A minibinder against a UrcA family protein

The surface covered by the binder was a largely helical face of a UrcA family protein from the Rhizobium/Agrobacterium group, where hydrophobic side chains lay among charged and polar ones. The starting binder had 72 residues and met this face mainly through its third and fourth helices. All structures here were computed, and each outcome reflects a prediction about the interface, not a measured affinity.

Target sequence: MKTMVTIALGVSRLKLKPMMLPVVGFGVAFMAANAQADQLHFNLRLTVHDYARLVASSRACDTPLVPEGLKQSILDVIRMDANLDDEAIAKTMDAAVRKQRRGMPGCSRATIEVARANLNRDLTALKYSVDNQ

Starting binder: MELSLEEFREEFFEFLKENGFSDKEVEFLRRLLSGEGQFHFETYYDFVKAGKMTLEEAAENKRSDARFFLED

Here is the predicted structure of the unmutated complex.
Amino acid sequence: MKTMVTIALGVSRLKLKPMMLPVVGFGVAFMAANAQADQLHFNLRLTVHDYARLVASSRACDTPLVPEGLKQSILDVIRMDANLDDEAIAKTMDAAVRKQRRGMPGCSRATIEVARANLNRDLTALKYSVDNQ
Amino acid sequence: MELSLEEFREEFFEFLKENGFSDKEVEFLRRLLSGEGQFHFETYYDFVKAGKMTLEEAAENKRSDARFFLED
Repeated sequence: MKTMVTIALGVSRLKLKPMMLPVVGFGVAFMAANAQADQLHFNLRLTVHDYARLVASSRACDTPLVPEGLKQSILDVIRMDANLDDEAIAKTMDAAVRKQRRGMPGCSRATIEVARANLNRDLTALKYSVDNQ
Repeated sequence: MELSLEEFREEFFEFLKENGFSDKEVEFLRRLLSGEGQFHFETYYDFVKAGKMTLEEAAENKRSDARFFLED
């Protein structure tokens, strides 16, 4: 029934034991029976990534297009889940900004707008994931 | 005249291959952007279609995505 429980990185959490796989990006992290926790982790990674993209791209354009208190708003959502380490995630967010800034090819306002749109969608998904744990 | 989302997807991924993305990177991005990450791709399609972003800018954003997720 459940000798090895795996979530849909291509196999379901039927009563079978799906196998994990491989070296495909985020798919390696998705091996557990707990699909909701894996979804939360995925939405969190997207949120951190797009937050960092927005901050780094705004700085590359020398423009204040980051909403005030955005980092704090994201951390407030993260704190709703007692199993998440908000202090570690805050440090990860800062490191992600530095990583994105180092790789930023230059000022692109389109990049700012895309990052904002995607971050808004990420936060909706993250909040849903936290609420449905 | 205007490309559909599906036609844009095919041209976009061919563009990535022509501009130095590895087969592994392209395959990862195909899987990411067709599933739960599809809204990220639709955002890029909308921006390119509206003339707000070039295909090259979109590709550079996706190179960053690939590095972020493949290295984590």

Each trial mutated the best binder so far, called the parent, and was compared with it.

Trial 1. With R31N and H40F, the binder was predicted to bind more weakly. In the parent, H40 of helix 3 had hydrogen-bonded to the target's D50 and D122, bonds that a phenyl ring cannot make, while R31 had no steady contact. The mutant could not be placed reliably on the target, so that explanation remained tentative. The parent was kept.

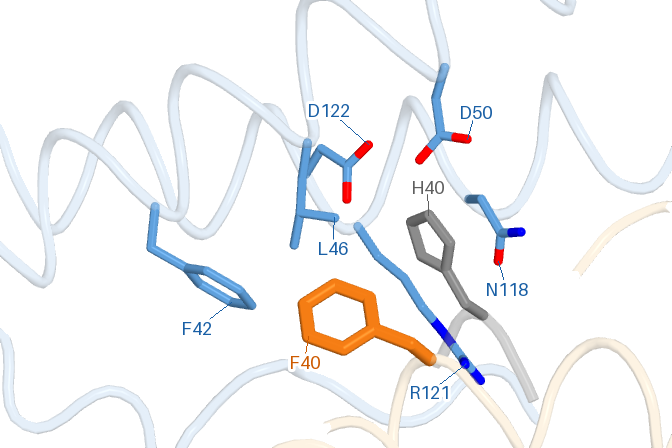
H40F beside target residues L46, D50, N118 and D122, with the old side chain in gray, the new one in orange and the target's residues in blue. In every panel, a dashed line is a polar contact in that particular model; the discussion ignores those that don't recur across predictions.

Trial 2. N61Y and D65L, both in helix 4, made the modelled interaction stronger. N61 had hydrogen-bonded to target R53 and T111; the larger tyrosine lay against target H49, R53, T111, V114 and A115 and hydrogen-bonded to D50. At position 65, leucine gave up a salt bridge with target R53 and packed against H49. The binder shifted, and its H40 lost the bond to target D50. Broader packing probably outweighed the lost polar contacts, and both mutations were carried forward.

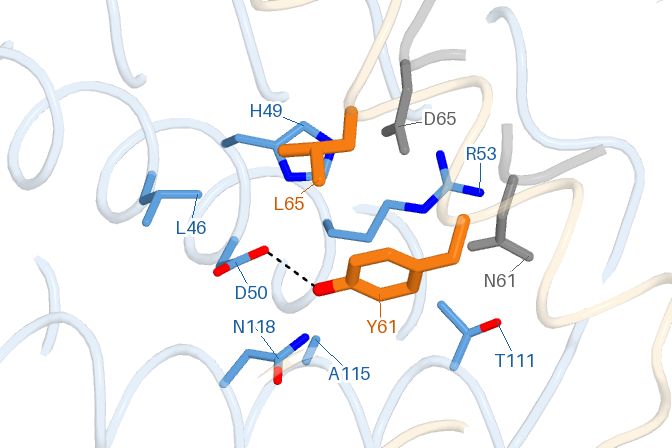
N61Y and D65L with target residues H49, D50, R53, T111 and A115.

Trial 3. Predicted affinity increased with E36L and F39E. In the binder's loop, E36 had rested on target F42, and leucine touched both F42 and Q39. In helix 3, glutamate preserved the phenylalanine's packing against target R121 and formed a salt bridge in place of a backbone hydrogen bond. A nonpolar group beside a ring and an acid beside an arginine were both plausible gains. The pair entered the parent.

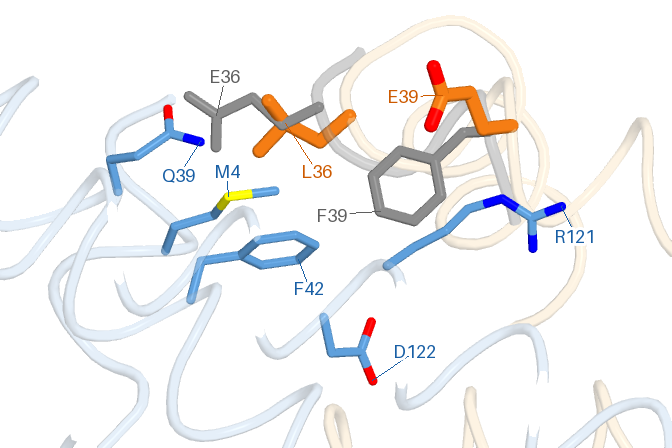
E36L and F39E with target residues Q39, F42 and R121.

Trial 4. The single mutation E6D gave stronger predicted binding and was retained. Neither glutamate nor the shorter aspartate made steady contact with the target from this site in helix 1, so the contacts did not explain the gain.

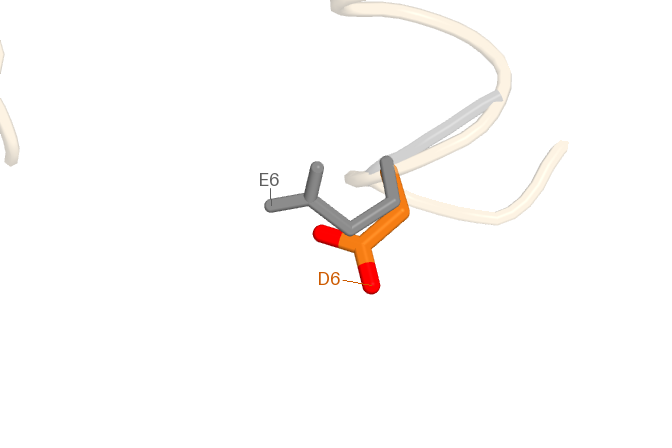
E6D, with no target residue near enough to be drawn.

Trial 5. The binder carrying F69M was predicted to bind more tightly. Like phenylalanine, methionine at this helix 4 position lay against target F42, R45 and L46, and its backbone now hydrogen-bonded to R45. A flexible hydrophobic chain may have fitted this patch more comfortably than a rigid ring. This became the parent.

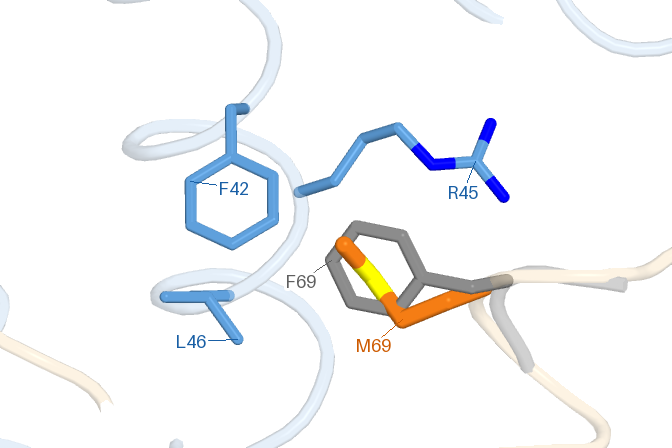
F69M with target residues F42, R45 and L46.

Trial 6. Combining L32F with H40F weakened the modelled interaction. In helix 2, the larger F32 extended the leucine's contact with target F42 to include L46. F40 still lay against target N118 and R121, but touched D122 without the histidine's hydrogen bond, and binder L36 lost contact with target L46 and R121. The missing bond was a likely cost, though the effects were not separated. Neither mutation was kept.

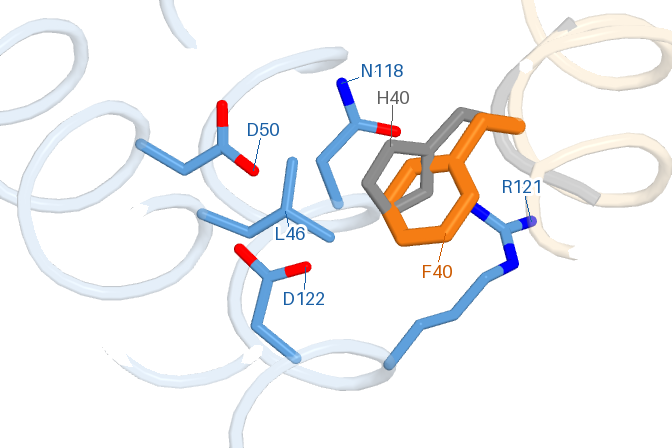
H40F with target residues N118, R121 and D122.

Trial 7. Predicted binding was weaker with E39L and F68W. Leucine kept the glutamate's packing on target R121 but could not form its salt bridge. In helix 4, tryptophan reached target A96 and hydrogen-bonded to the backbone of R45, yet lost the phenylalanine's packing against R45. Either the missing charge or the bulkier ring could have been responsible, and the parent stood.

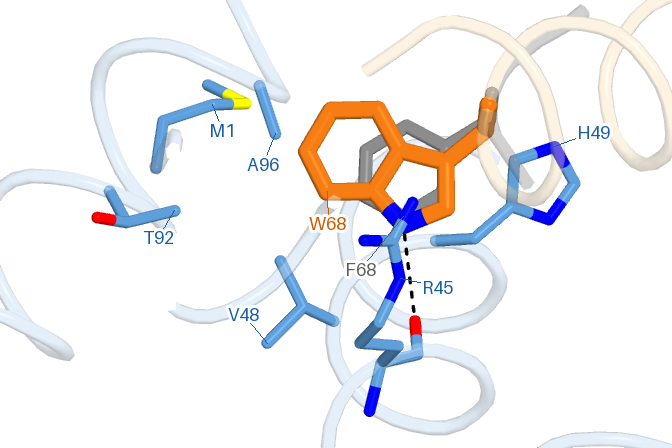
F68W with target residues R45, V48, H49 and A96.

Trial 8. H40F together with F47T made predicted affinity decrease sharply. Position 40 again lost its hydrogen bond to target D122. Further along helix 3, F47 had covered target E113 and V114, whereas the small threonine made no steady contact. The binder moved on the target, perhaps because two holds on the same helix had loosened together. The pair was dropped.

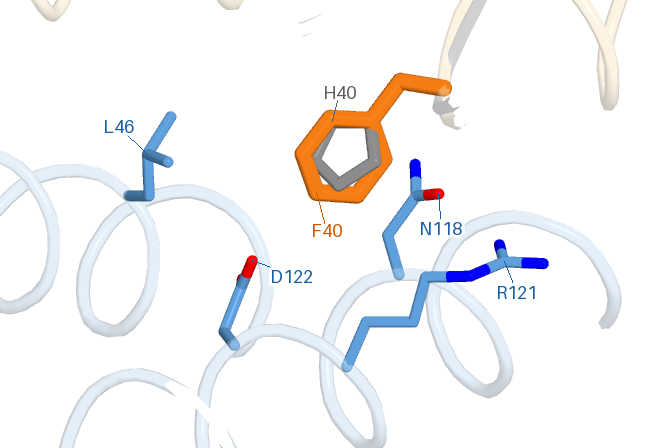
H40F with target residues N118, R121 and D122, the old binder being laid onto the new pose.

Trial 9. With L36S, E60N and D72Q, the modelled interaction got weaker. In this parent, L36 lay against target L46, R121 and A125, whereas serine only grazed F42. Position 60 stayed at the fringe near target R53, and the terminal Q72 brushed target R45 where aspartate had no steady contact. Losing the leucine's nonpolar surface seemed the likeliest cause, although three residues changed at once. None was retained.

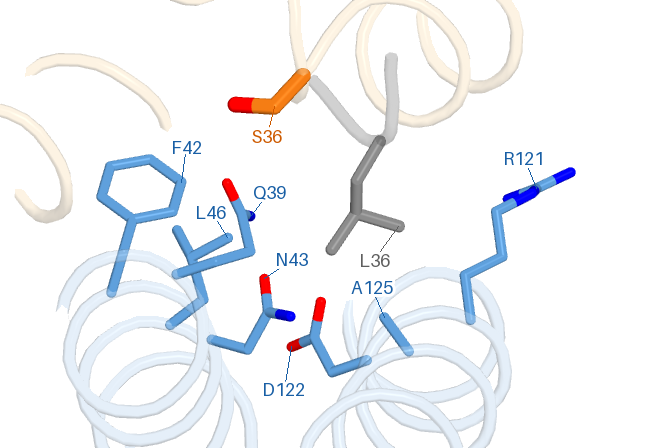
L36S with target residues F42, L46, R121 and A125.

Trial 10. H40F on its own was predicted to bind much more weakly. The phenyl ring sat against target N118, R121 and D122, but the hydrogen bond to D122 was gone, as was the packing of binder L36 on target L46 and R121. This isolated the cost of the mutation and suggested that a carboxylate neighbor called for a hydrogen-bond donor, which a ring of similar size could not replace. Histidine stayed.

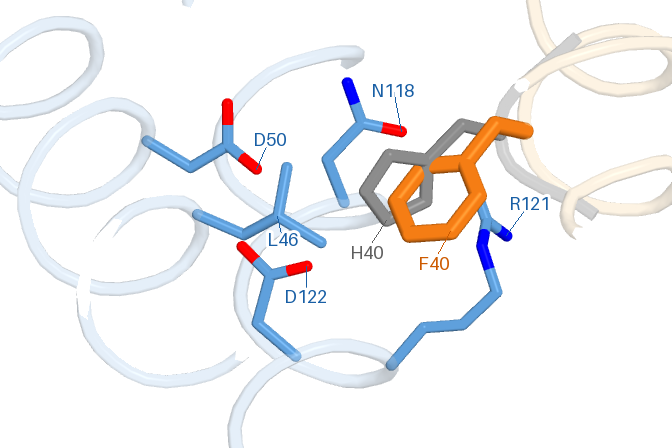
H40F with target residues L46, N118, R121 and D122.

Trial 11. F21L and F47T produced far weaker predicted binding. Position 21, in a binder loop, had no steady target contact with either side chain. T47 still touched target V114 but no longer reached E113 as phenylalanine had. Both trials containing F47T thus fared badly, which pointed to a need for a large side chain there, although an effect of F21L on the binder's fold remained possible. The parent was unchanged.

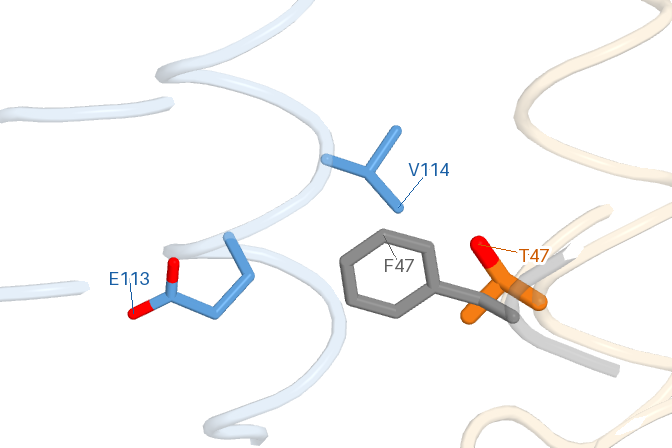
F47T with target residues E113 and V114.

Trial 12. Predicted affinity decreased with M53T and F68Q. The binder's loop residue M53 had covered target A110 and V114, while threonine scarcely reached A110. Q68 hydrogen-bonded to the backbone of target R45 and still touched H49, but gave up the ring's packing on R45 and V48. The new bond apparently did not repay the nonpolar contact lost at two sites, and both mutations were discarded.

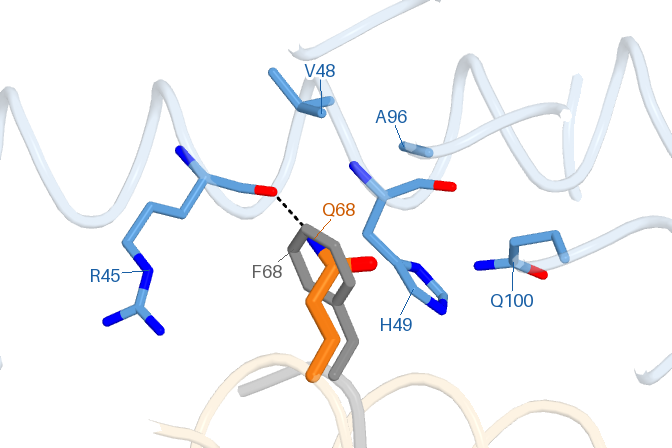
F68Q with target residues R45, V48 and H49.

Trial 13. K24E and E60D left predicted binding about the same. Position 24, in helix 2, made no steady target contact before or after. In helix 4, E60 had only skimmed target R53, G103 and P105, while the shorter aspartate formed a salt bridge with R53. That brought no net benefit, and the parent was kept.

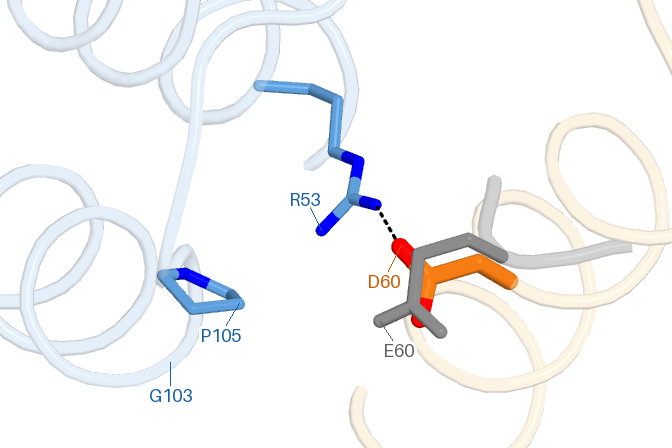
E60D with target residues R53, G103 and P105.

Trial 14. With E60D alone, the modelled interaction was essentially unchanged. The salt bridge to target R53 appeared again, while binder M69 lost its backbone hydrogen bond to target R45. Ion pairs at an interface's edge compete with water and often add little, which may have applied here. The parent stood.

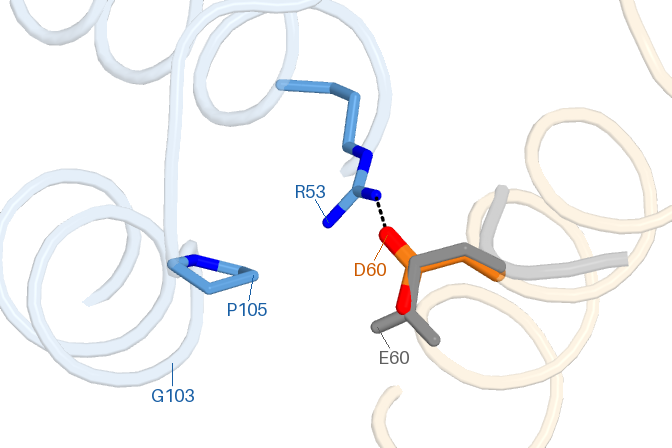
E60D beside target residues R53, G103 and P105.

Trial 15. The combination of H40M, L65E and F68Q was predicted to bind far more weakly. In the parent, H40 had bonded to target D122, L65 had lain against H49, and F68 had covered R45, V48 and H49. The mutations removed a hydrogen-bond donor and made two hydrophobic positions polar, but no trustworthy arrangement of the complex emerged, so the loss could not be apportioned. All three were set aside.

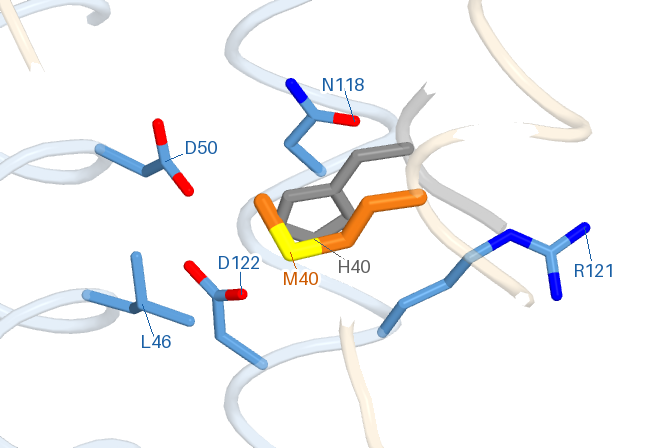
H40M with target residues L46, D50, N118 and D122.

Trial 16. L32F, E42K and E60D strengthened predicted binding. F32 touched target F42 and L46, where leucine had touched only F42, and binder F28 also settled against target F42. The binder's position 42 had no steady contact with either charge, and D60 paired with target R53. Since E60D alone had changed little, the enlarged aromatic cluster was a reasonable explanation, this time with H40 intact, though E42K could have contributed. All three were carried forward.

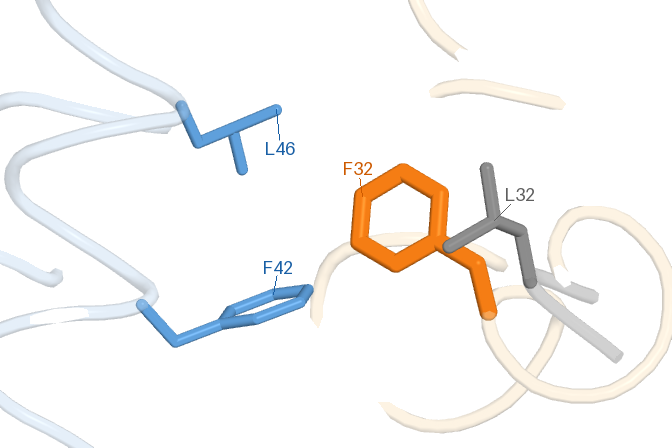
L32F with target residues F42 and L46.

Trial 17. Predicted affinity increased with R31N and K62A. N31, in helix 2, just brushed target M1, where arginine had no steady contact, and position 62 in helix 4 had none before or after. Binder L36 lost its packing on target L46 and R121, and binder Y44 lost a hydrogen bond to target N118, so the contacts offered no clear reason for the gain. Both mutations were kept.

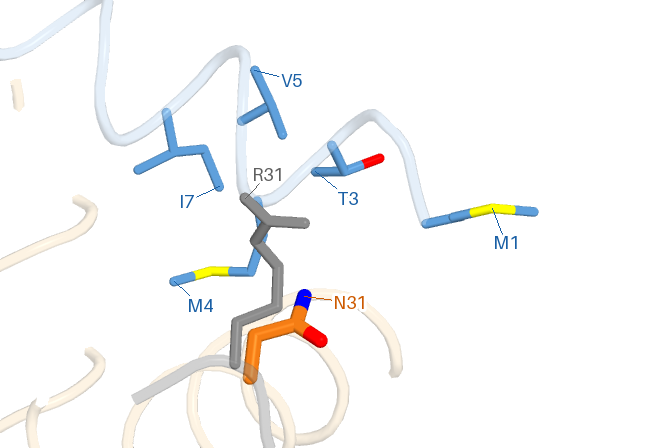
R31N with target residues M1, T3 and M4.

The design from trial 17 was the best overall, with a confidently modelled interface and far stronger predicted binding than the start. It carried E6D, R31N, L32F, E36L, F39E, E42K, E60D, N61Y, K62A, D65L and F69M.

Final binder: MELSLDEFREEFFEFLKENGFSDKEVEFLRNFLSGLGQEHFKTYYDFVKAGKMTLEEAADYARSLARFMLED

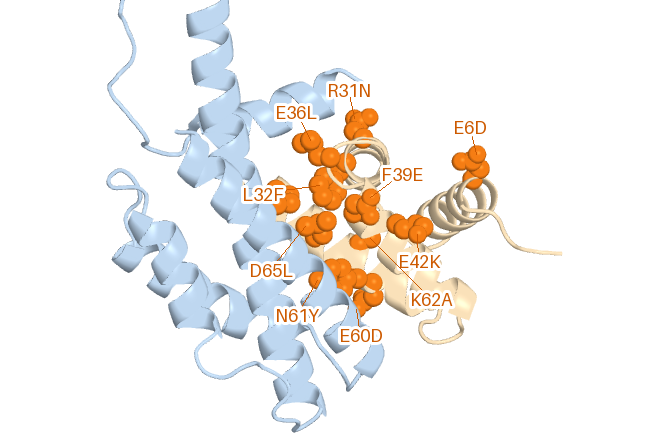
The whole final complex, with the target in pale blue, the binder in pale orange and the side chains that differ from the start as orange spheres.

What, then, did this target want? The predictions favored hydrophobic cover over the target's F42 and L46, supplied by binder F28, F32, L36 and M69. Along the target's R45, V48 and H49 they favored binder L65 and F68, and over the target's A110, E113 and V114, the large side chains of binder F47 and M53. Binder Y61 spanned both target helices, combining broad packing with a hydrogen bond to target D50. Most of these preferences came from grouped mutations and were less certain individually.

Among polar positions, the clearest preference was for histidine at binder position 40, bonded to target D122. Glutamate at binder position 39 also appeared to suit target R121, although its salt bridge was absent from the final model. The predictions argued against putting a purely nonpolar side chain at position 40, against shrinking 36, 47 or 53 to small polar residues, and against replacing F68 with glutamine or tryptophan in the combinations tried. They gave little reward for simply adding a salt bridge to target R53.